# Editing an antibody Fv against a DUF1795 protein

The target was a DUF1795 domain-containing protein from Bacillaceae, possibly a single domain of it: MLDEVDRTNFNVLVESLPEEMTLDEYISLATSNTGFEYLSNENYTVDGQEWNEVVSLNHQEGTKLNQRTFMIGTDVYIFSYASLPENYDKHIEVFESITDSVAIQ

The starting antibody Fv had these VH and VL chains: VH: EVQLVESGGGLVQPGGSLRLSCAASGFTYFGNGMHWVRQAPGKGLEWVGALYGSGTTEYNSNLKSRFTISRDTSKNTVYLQMNSLRAEDTAVYYCARRTLWGPYYNLAYWGQGTLVTVSS VL: DIQMTQSPSSLSASVGDRVTITCRASESIRHALSWYQQKPGKAPKLLIYNAIFLRSGVPSRFSGSGSGTDFTLTISSLQPEDFATYYCKQDYDNPPTFGQGTKVEIK

This is the structural model for those sequences.
Amino acid sequence: MLDEVDRTNFNVLVESLPEEMTLDEYISLATSNTGFEYLSNENYTVDGQEWNEVVSLNHQEGTKLNQRTFMIGTDVYIFSYASLPENYDKHIEVFESITDSVAIQ
Amino acid sequence: EVQLVESGGGLVQPGGSLRLSCAASGFTYFGNGMHWVRQAPGKGLEWVGALYGSGTTEYNSNLKSRFTISRDTSKNTVYLQMNSLRAEDTAVYYCARRTLWGPYYNLAYWGQGTLVTVSS
Amino acid sequence: DIQMTQSPSSLSASVGDRVTITCRASESIRHALSWYQQKPGKAPKLLIYNAIFLRSGVPSRFSGSGSGTDFTLTISSLQPEDFATYYCKQDYDNPPTFGQGTKVEIK
Repeated sequence: MLDEVDRTNFNVLVESLPEEMTLDEYISLATSNTGFEYLSNENYTVDGQEWNEVVSLNHQEGTKLNQRTFMIGTDVYIFSYASLPENYDKHIEVFESITDSVAIQ
Repeated sequence: EVQLVESGGGLVQPGGSLRLSCAASGFTYFGNGMHWVRQAPGKGLEWVGALYGSGTTEYNSNLKSRFTISRDTSKNTVYLQMNSLRAEDTAVYYCARRTLWGPYYNLAYWGQGTLVTVSS
Repeated sequence: DIQMTQSPSSLSASVGDRVTITCRASESIRHALSWYQQKPGKAPKLLIYNAIFLRSGVPSRFSGSGSGTDFTLTISSLQPEDFATYYCKQDYDNPPTFGQGTKVEIK
């Protein structure tokens, strides 16, 4: 997926909240004060699980991001794809395929 | 695993210069900015500055611009050049990096630190 | 610069106690606040960011609250490994600034 000069990055982060909140509430807080330019923000469903996708530009780092998020209780799972804007399209379909294939137990 | 390793600390005379290095490995290198934070012995933490993926730098203006941050992307390494060093610059210097998510300055990954001692 | 003031400067508590540390910003930073734990001789460890988001791997007994200028870190049931100095940091504006620290001592 990554090569040395491509600078494309994929990661997964798990966060725990002090109390339950809706996905929309979480995304509103998580996208506040980032300094990012948000290109899209949409909810969608895979196999009965609600997800959110945000696409953004981080002008400070010079990257374009796609972040896909779902919640189980107070646990939040964030899948992040970041790349140089010119490289975004090279690997985004792999990221989408991986996140669309996530099995929730 | 994400790892940040600082090096280059040591003893230096007042008025001298020193260059610190921060080598990064794991998922958090490339495209993410690198921050420097220092801590004088027995004191609190002070943000020094950052070099971001875009090439943009920011510095704590309270340090009077004696510090310069640069990078060698071929080595995944960020440098802190410190000039005109003073006794109050004695500190452990940490490099740190944020996650991809959240505010710019939330520092999720930290190195072990490198000690700089400025004395005669 | 945005000044961050922590209270108390130090405290002593017993295992199992609920501990509350406060952090006040000199002007609104909205939700852009992080909390760090630092043990002697170690680098700081990020616990909470954006005021309330608990970092992966941090025990659930830690929680954050607040917005604007007034923020709180709570340890719901203090454990022996929670002996450390805790710092808040505003992530809103340049330079990002830390509070002076709160030392938590276990009796």

In the starting model, CDR-L2 lay against a target helix (Y26, L29, A30) and a strand (E15, S16). CDR-H3 reached the same helix and the loop around T34, while CDR-H2 met the loop residues Q60 and E61. All structures here were predicted, and binding outcomes were computed from their interfaces rather than measured.

Numbering is sequential along each chain. Antibody residues are labelled VH or VL, and unlabelled residues belong to the target. Each design was made from, and compared with, the best so far, called the parent sequence.

## CDR-L2 and CDR-H1

Design 1 combined Y to F at VH position 29 with F to Y at VL position 53. VH Y29 had grazed N9, while VL F53 had rested against L17, Y26, L29 and A30. The predicted consequence for complex formation was a large loss. No reliable binding pose emerged. A hydroxyl may have been costly in that largely hydrophobic patch, but the two edits could not be separated.

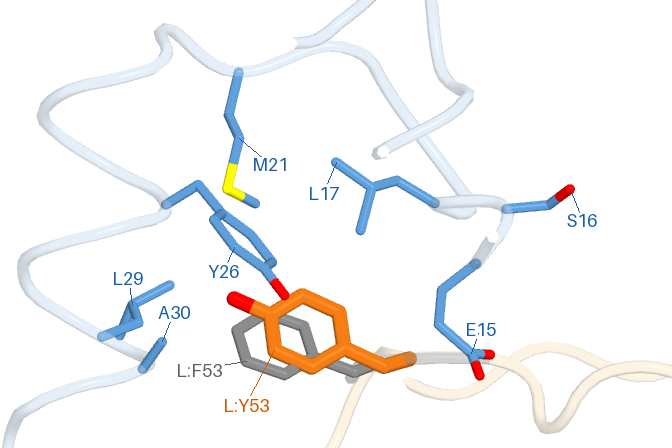
F to Y at VL position 53 beside Y26, L29 and A30, with the old side chain gray, the new one orange and target residues blue. In every panel, a dashed line is a polar contact in that particular model; only those that persist from model to model count as bonds in the text.

Design 2 changed I to N at VL position 52, which had lightly touched S16, P18, M21 and L29. For predicted binding, the edit was very harmful. The Fv could not be placed with confidence, suggesting that a polar amide suited this mostly nonpolar surface poorly.

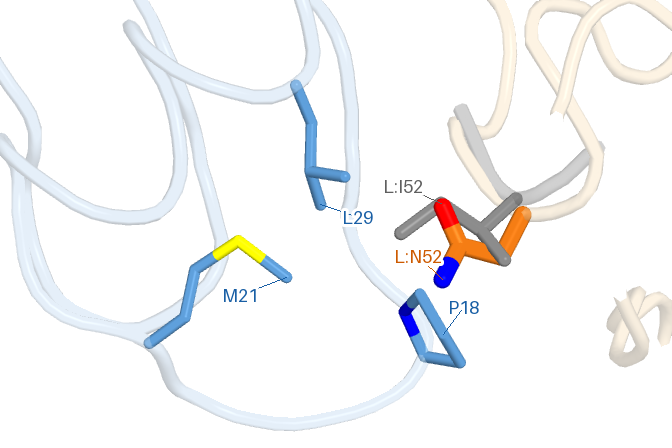
I to N at VL position 52 near P18, M21 and L29, with the variant laid onto the parent's pose.

## The loop around N33 and the strand at N9

Design 3 changed Y to H at VH position 104 in CDR-H3. The tyrosine had lain against T34, G35, F36 and Q60 and hydrogen-bonded to the G35 backbone. Given this edit, the variant was expected to far surpass the parent sequence, and it became the new parent. The histidine hydrogen-bonded to Q60, and its backbone bonded to that of N33. VH R98 also gained packing with F36, and VH W101 with Y26 and I27. The smaller ring probably let the whole loop seat more closely.

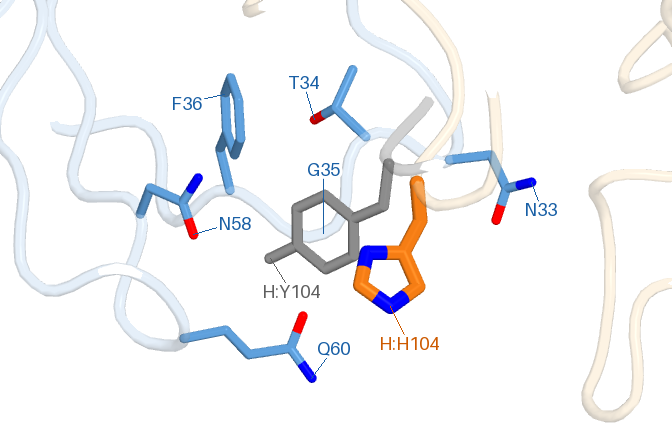
Y to H at VH position 104 among N33, T34, F36 and Q60.

Design 4 paired F to W at VH position 30 with D to L at VL position 91 in CDR-L3. VH F30 had brushed T63, and VL D91 had made a backbone hydrogen bond with N33. Modelled engagement of the target waned sharply. The tryptophan contacted R7, T8, N9, T63 and A82, while the leucine only skimmed N33. The pose shifted, and although VH H104 reached E15, CDR-H3 lost contacts with F36, L65 and Y26. Either edit might have displaced the Fv.

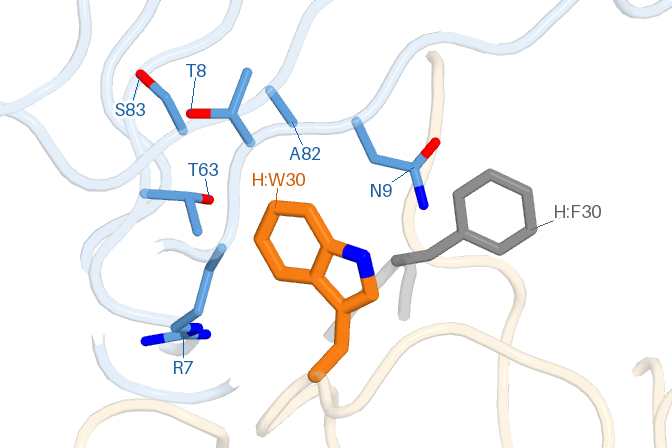
F to W at VH position 30 near R7, N9, T63 and A82, with the parent laid onto the new pose.

## CDR-L2 and CDR-H2

Design 5 changed F to G at VL position 53, removing the ring that covered L17, Y26, L29 and A30. Predicted binding deteriorated greatly. Glycine kept no stable contact, and CDR-H3 lost packing with L65 and I27. New contacts with N11, E61 and L29 did not compensate, so the helix patch appeared to need a hydrophobic side chain.

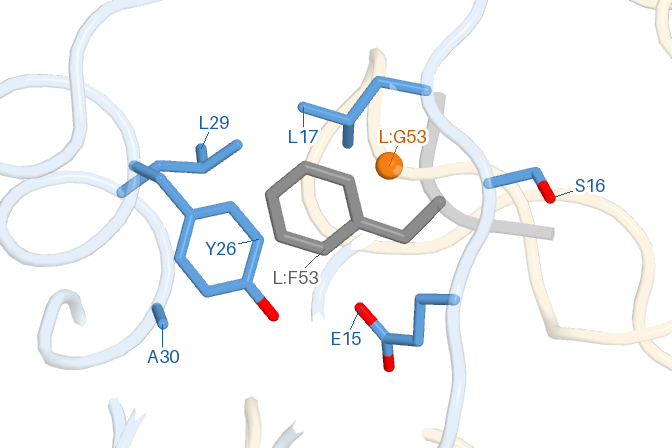
F to G at VL position 53 opposite L17, Y26, L29 and A30.

Design 6 combined Y to R at VH position 52 with I to F at VL position 52. The tyrosine had leaned on Q60 and E61, and the isoleucine on P18. The computed result was a large loss of binding. No dependable pose was found. Arginine might have been expected to pair with E61, but any benefit was unseen, and neither edit could be blamed individually.

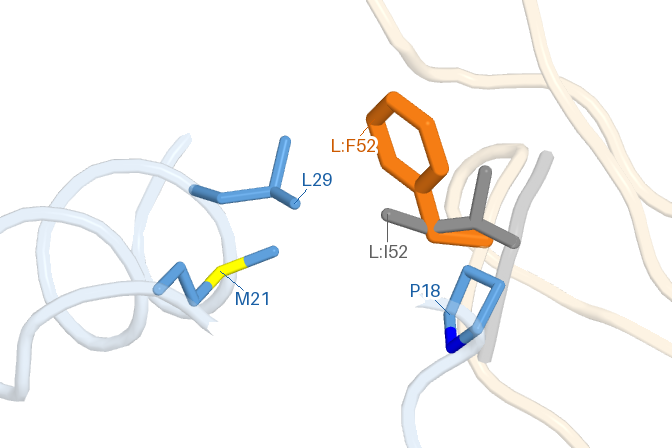
I to F at VL position 52 near P18, M21 and L29.

## CDR-H3 and the Q60–E61 loop

Design 7 changed W to E at VH position 101. The tryptophan had hydrogen-bonded to Y26 and nestled among Y26, I27, A30, Q67 and I78. For predicted binding, the edit was harmful. Glutamate only brushed L13, and packing was lost between VH R98 and F36 and between VL L54 and S16. A smaller, charged side chain was probably unable to fill this largely hydrophobic site between helix and strands.

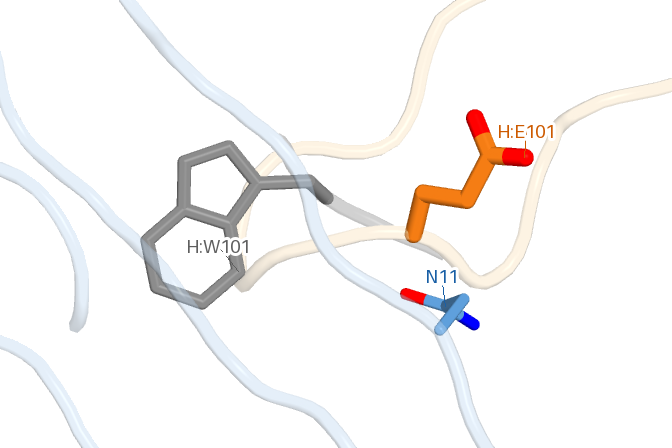
W to E at VH position 101 near N11, with the parent laid onto the new pose.

Design 8 changed Y to N at VH position 52, this time testing the ring beside Q60 and E61 alone. The variant was expected to fall far short of the parent sequence. Its placement on the target was uncertain. Asparagine can form hydrogen bonds, but it probably lacked the broad surface that tyrosine offered these long side chains.

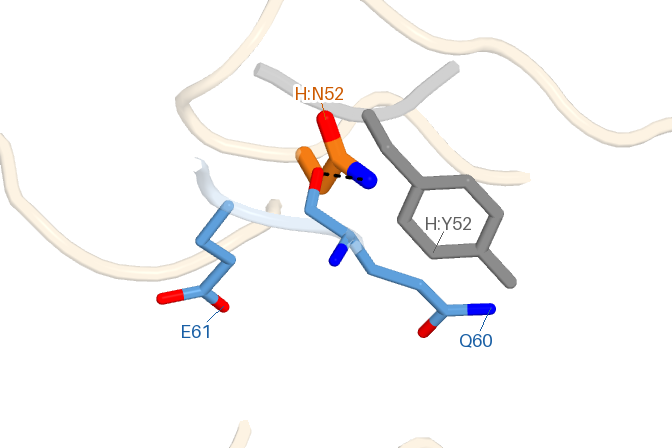
Y to N at VH position 52 beside Q60 and E61.

Design 9 paired Y to D at VH position 52 with R to T at VH position 98. The tyrosine had supported Q60 and E61, while the arginine had bonded to the T34 backbone and lain against F36. Predicted engagement waned severely. Again no credible pose emerged. Aspartate may have repelled E61, and threonine may have been too short, but their effects were confounded.

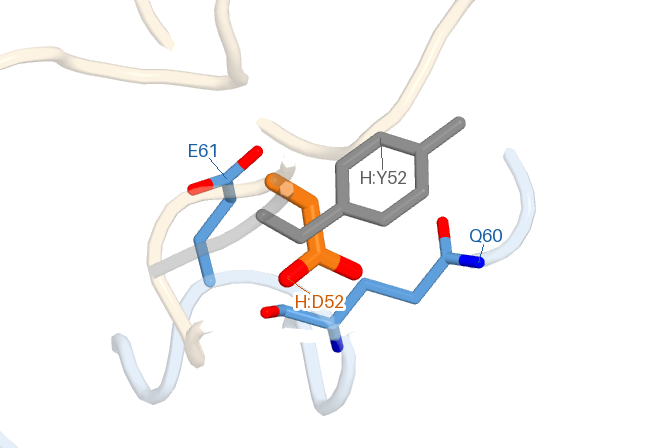
Y to D at VH position 52 beside Q60 and E61, with the variant laid onto the parent's pose.

Design 10 changed only R to G at VH position 98, removing the side chain that reached T34 and F36. Modelled binding deteriorated sharply. The complex had no well-defined arrangement. Arginine's reach and hydrogen bonding probably mattered, though glycine may also have loosened the loop.

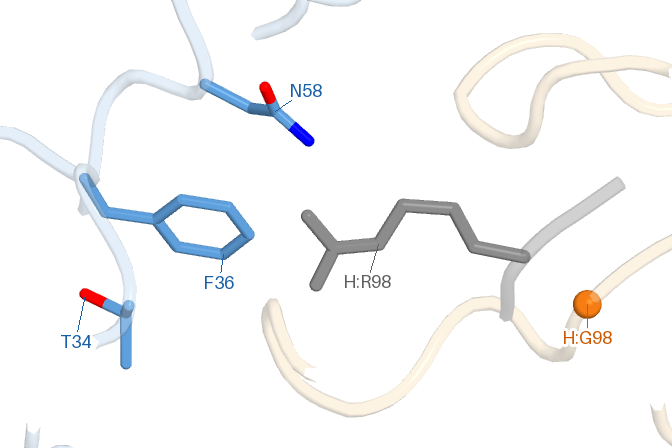
R to G at VH position 98 near T34, F36 and N58.

Design 11 changed L to F at VH position 100, which had touched L65 on a target strand. The predicted consequence for complex formation was a loss. Phenylalanine reached S80 and A82 as well as L65, but neighboring VH W101 lost its hydrogen bond to Y26 and its packing with Y26 and I27. The larger ring apparently gained contacts at its neighbor's expense.

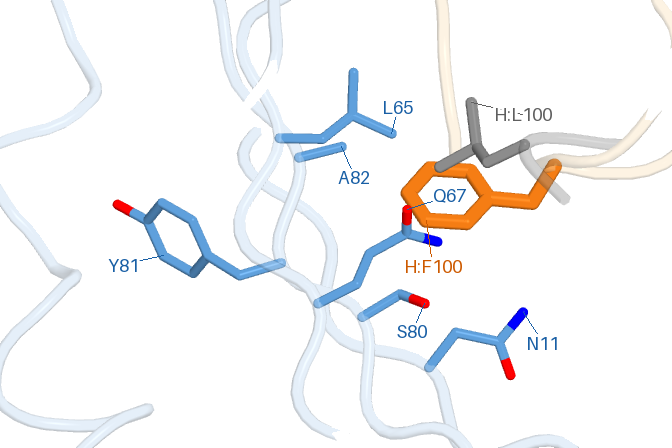
L to F at VH position 100 near L65, S80 and A82.

## The V14–S16 strand and surrounding contacts

Design 12 changed L to G at VL position 54, where leucine had rested on S16. For predicted binding, the edit was beneficial, and it was carried forward. The glycine backbone hydrogen-bonded to that of S16, a pairing seen in the starting model but absent in the parent. VL S56 gained packing and a backbone bond with V14, and VL I52 contacted L29. Glycine's small size and flexibility probably let CDR-L2 align with the strand.

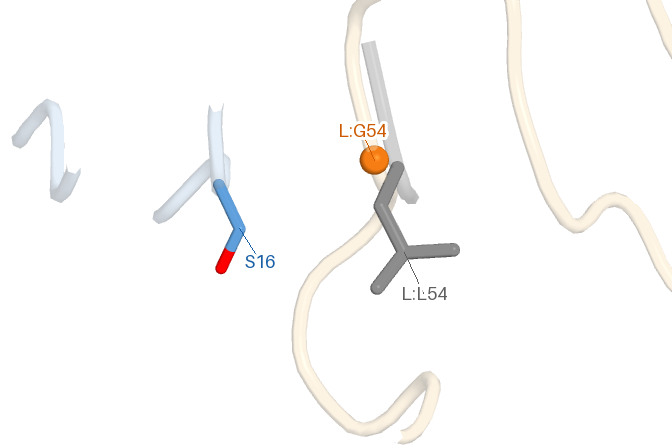
L to G at VL position 54 beside S16.

Design 13 changed F to S at VH position 30, which by then only grazed E61. The variant was expected to roughly equal the parent sequence, which was retained. Serine lightly touched R7 and N9, and VH P103 lost its packing with N33. The aromatic ring seemed to have contributed little.

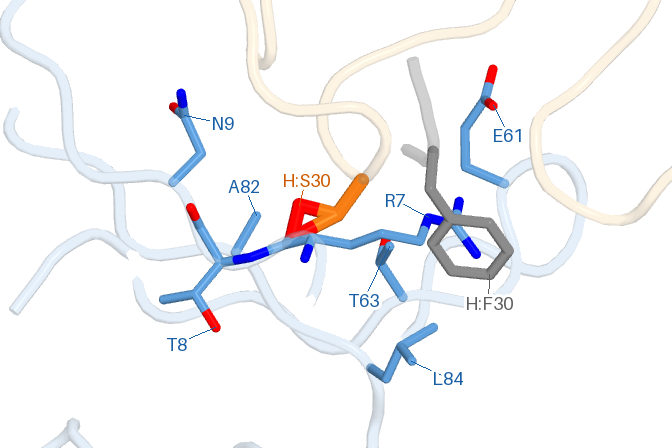
F to S at VH position 30 near R7, N9 and E61.

Design 14 combined F to H at VH position 30 with P to S at VH position 103. The phenylalanine had skimmed E61, and the proline had lain against N33. Modelled engagement persisted about unchanged, and neither edit was kept. Histidine contacted R7, serine only brushed N33, and VL N50 gained a hydrogen bond to the L29 backbone. These small gains and losses may have cancelled.

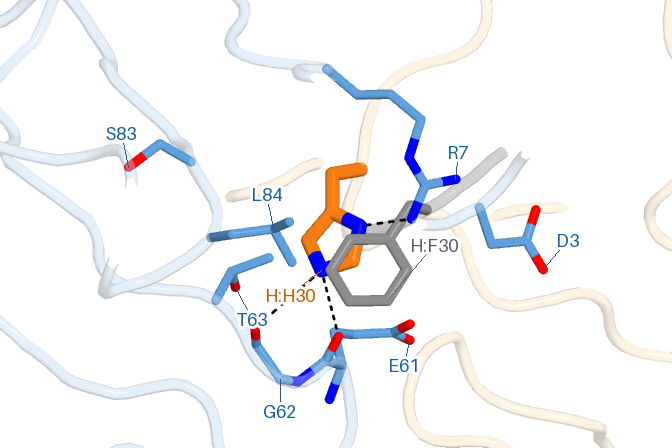
F to H at VH position 30 near R7, E61 and T63.

Design 15 paired F to I at VL position 53 with N to D at VL position 94 in CDR-L3. The phenylalanine had contacted E15, L17, Y26, L29 and A30, while the asparagine had no lasting contact. Predicted binding improved, and both edits were kept. Isoleucine retained E15, Y26 and L29, and the aspartate remained unengaged. VL N50 gained packing and a hydrogen bond with L29, and VH S54 settled against Q60. A compact hydrophobic side chain may have allowed a closer fit, but neither edit was tested alone.

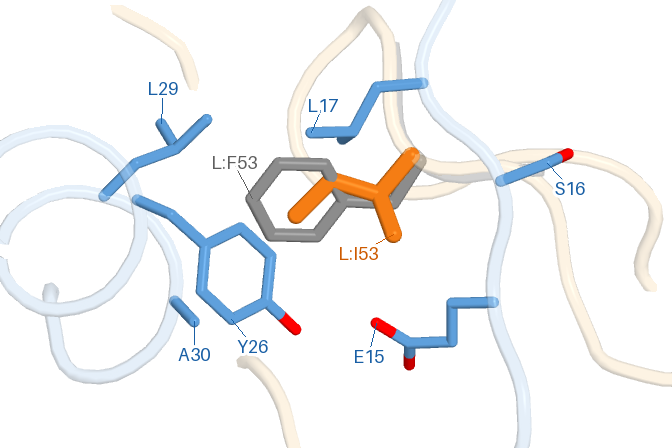
F to I at VL position 53 beside E15, Y26 and L29.

## The assembled interface

Design 15 was the best overall, with a confidently modelled interface and far better predicted binding than the start. It carried Y to H at VH position 104 and, in VL, F to I at 53, L to G at 54 and N to D at 94.

Its sequence was: VH: EVQLVESGGGLVQPGGSLRLSCAASGFTYFGNGMHWVRQAPGKGLEWVGALYGSGTTEYNSNLKSRFTISRDTSKNTVYLQMNSLRAEDTAVYYCARRTLWGPHYNLAYWGQGTLVTVSS VL: DIQMTQSPSSLSASVGDRVTITCRASESIRHALSWYQQKPGKAPKLLIYNAIIGRSGVPSRFSGSGSGTDFTLTISSLQPEDFATYYCKQDYDDPPTFGQGTKVEIK

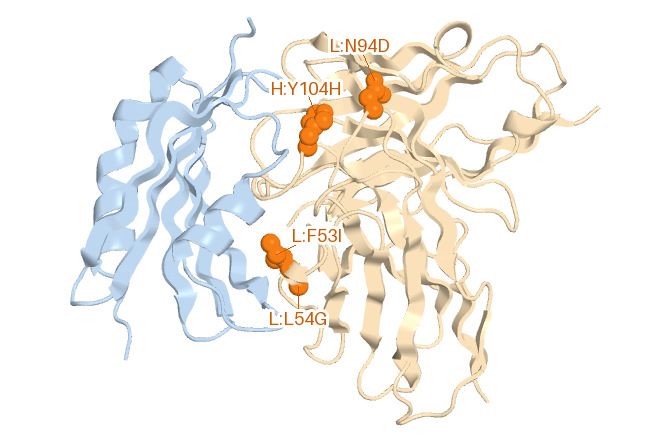
The whole final complex, with the target pale blue, the Fv pale orange and side chains that differ from the start as orange spheres.

In CDR-H3, the predictions favored VH W101 between the helix and strands, with leucine rather than phenylalanine beside it at VH position 100. They favored the long VH R98 at T34 and F36, and the compact, polar VH H104 between N33 and Q60. The Q60–E61 loop was best served by the ring of VH Y52, whereas VH position 30 tolerated smaller polar residues.

In CDR-L2, the predictions favored hydrophobic side chains at VL positions 52 and 53, facing P18, Y26 and L29, followed by a glycine that allowed backbone pairing with the V14–S16 strand. They disfavored polar or charged replacements at the hydrophobic patches, stripping the side chains from VH R98 or VL position 53, and added bulk that drew VH W101 away from the helix.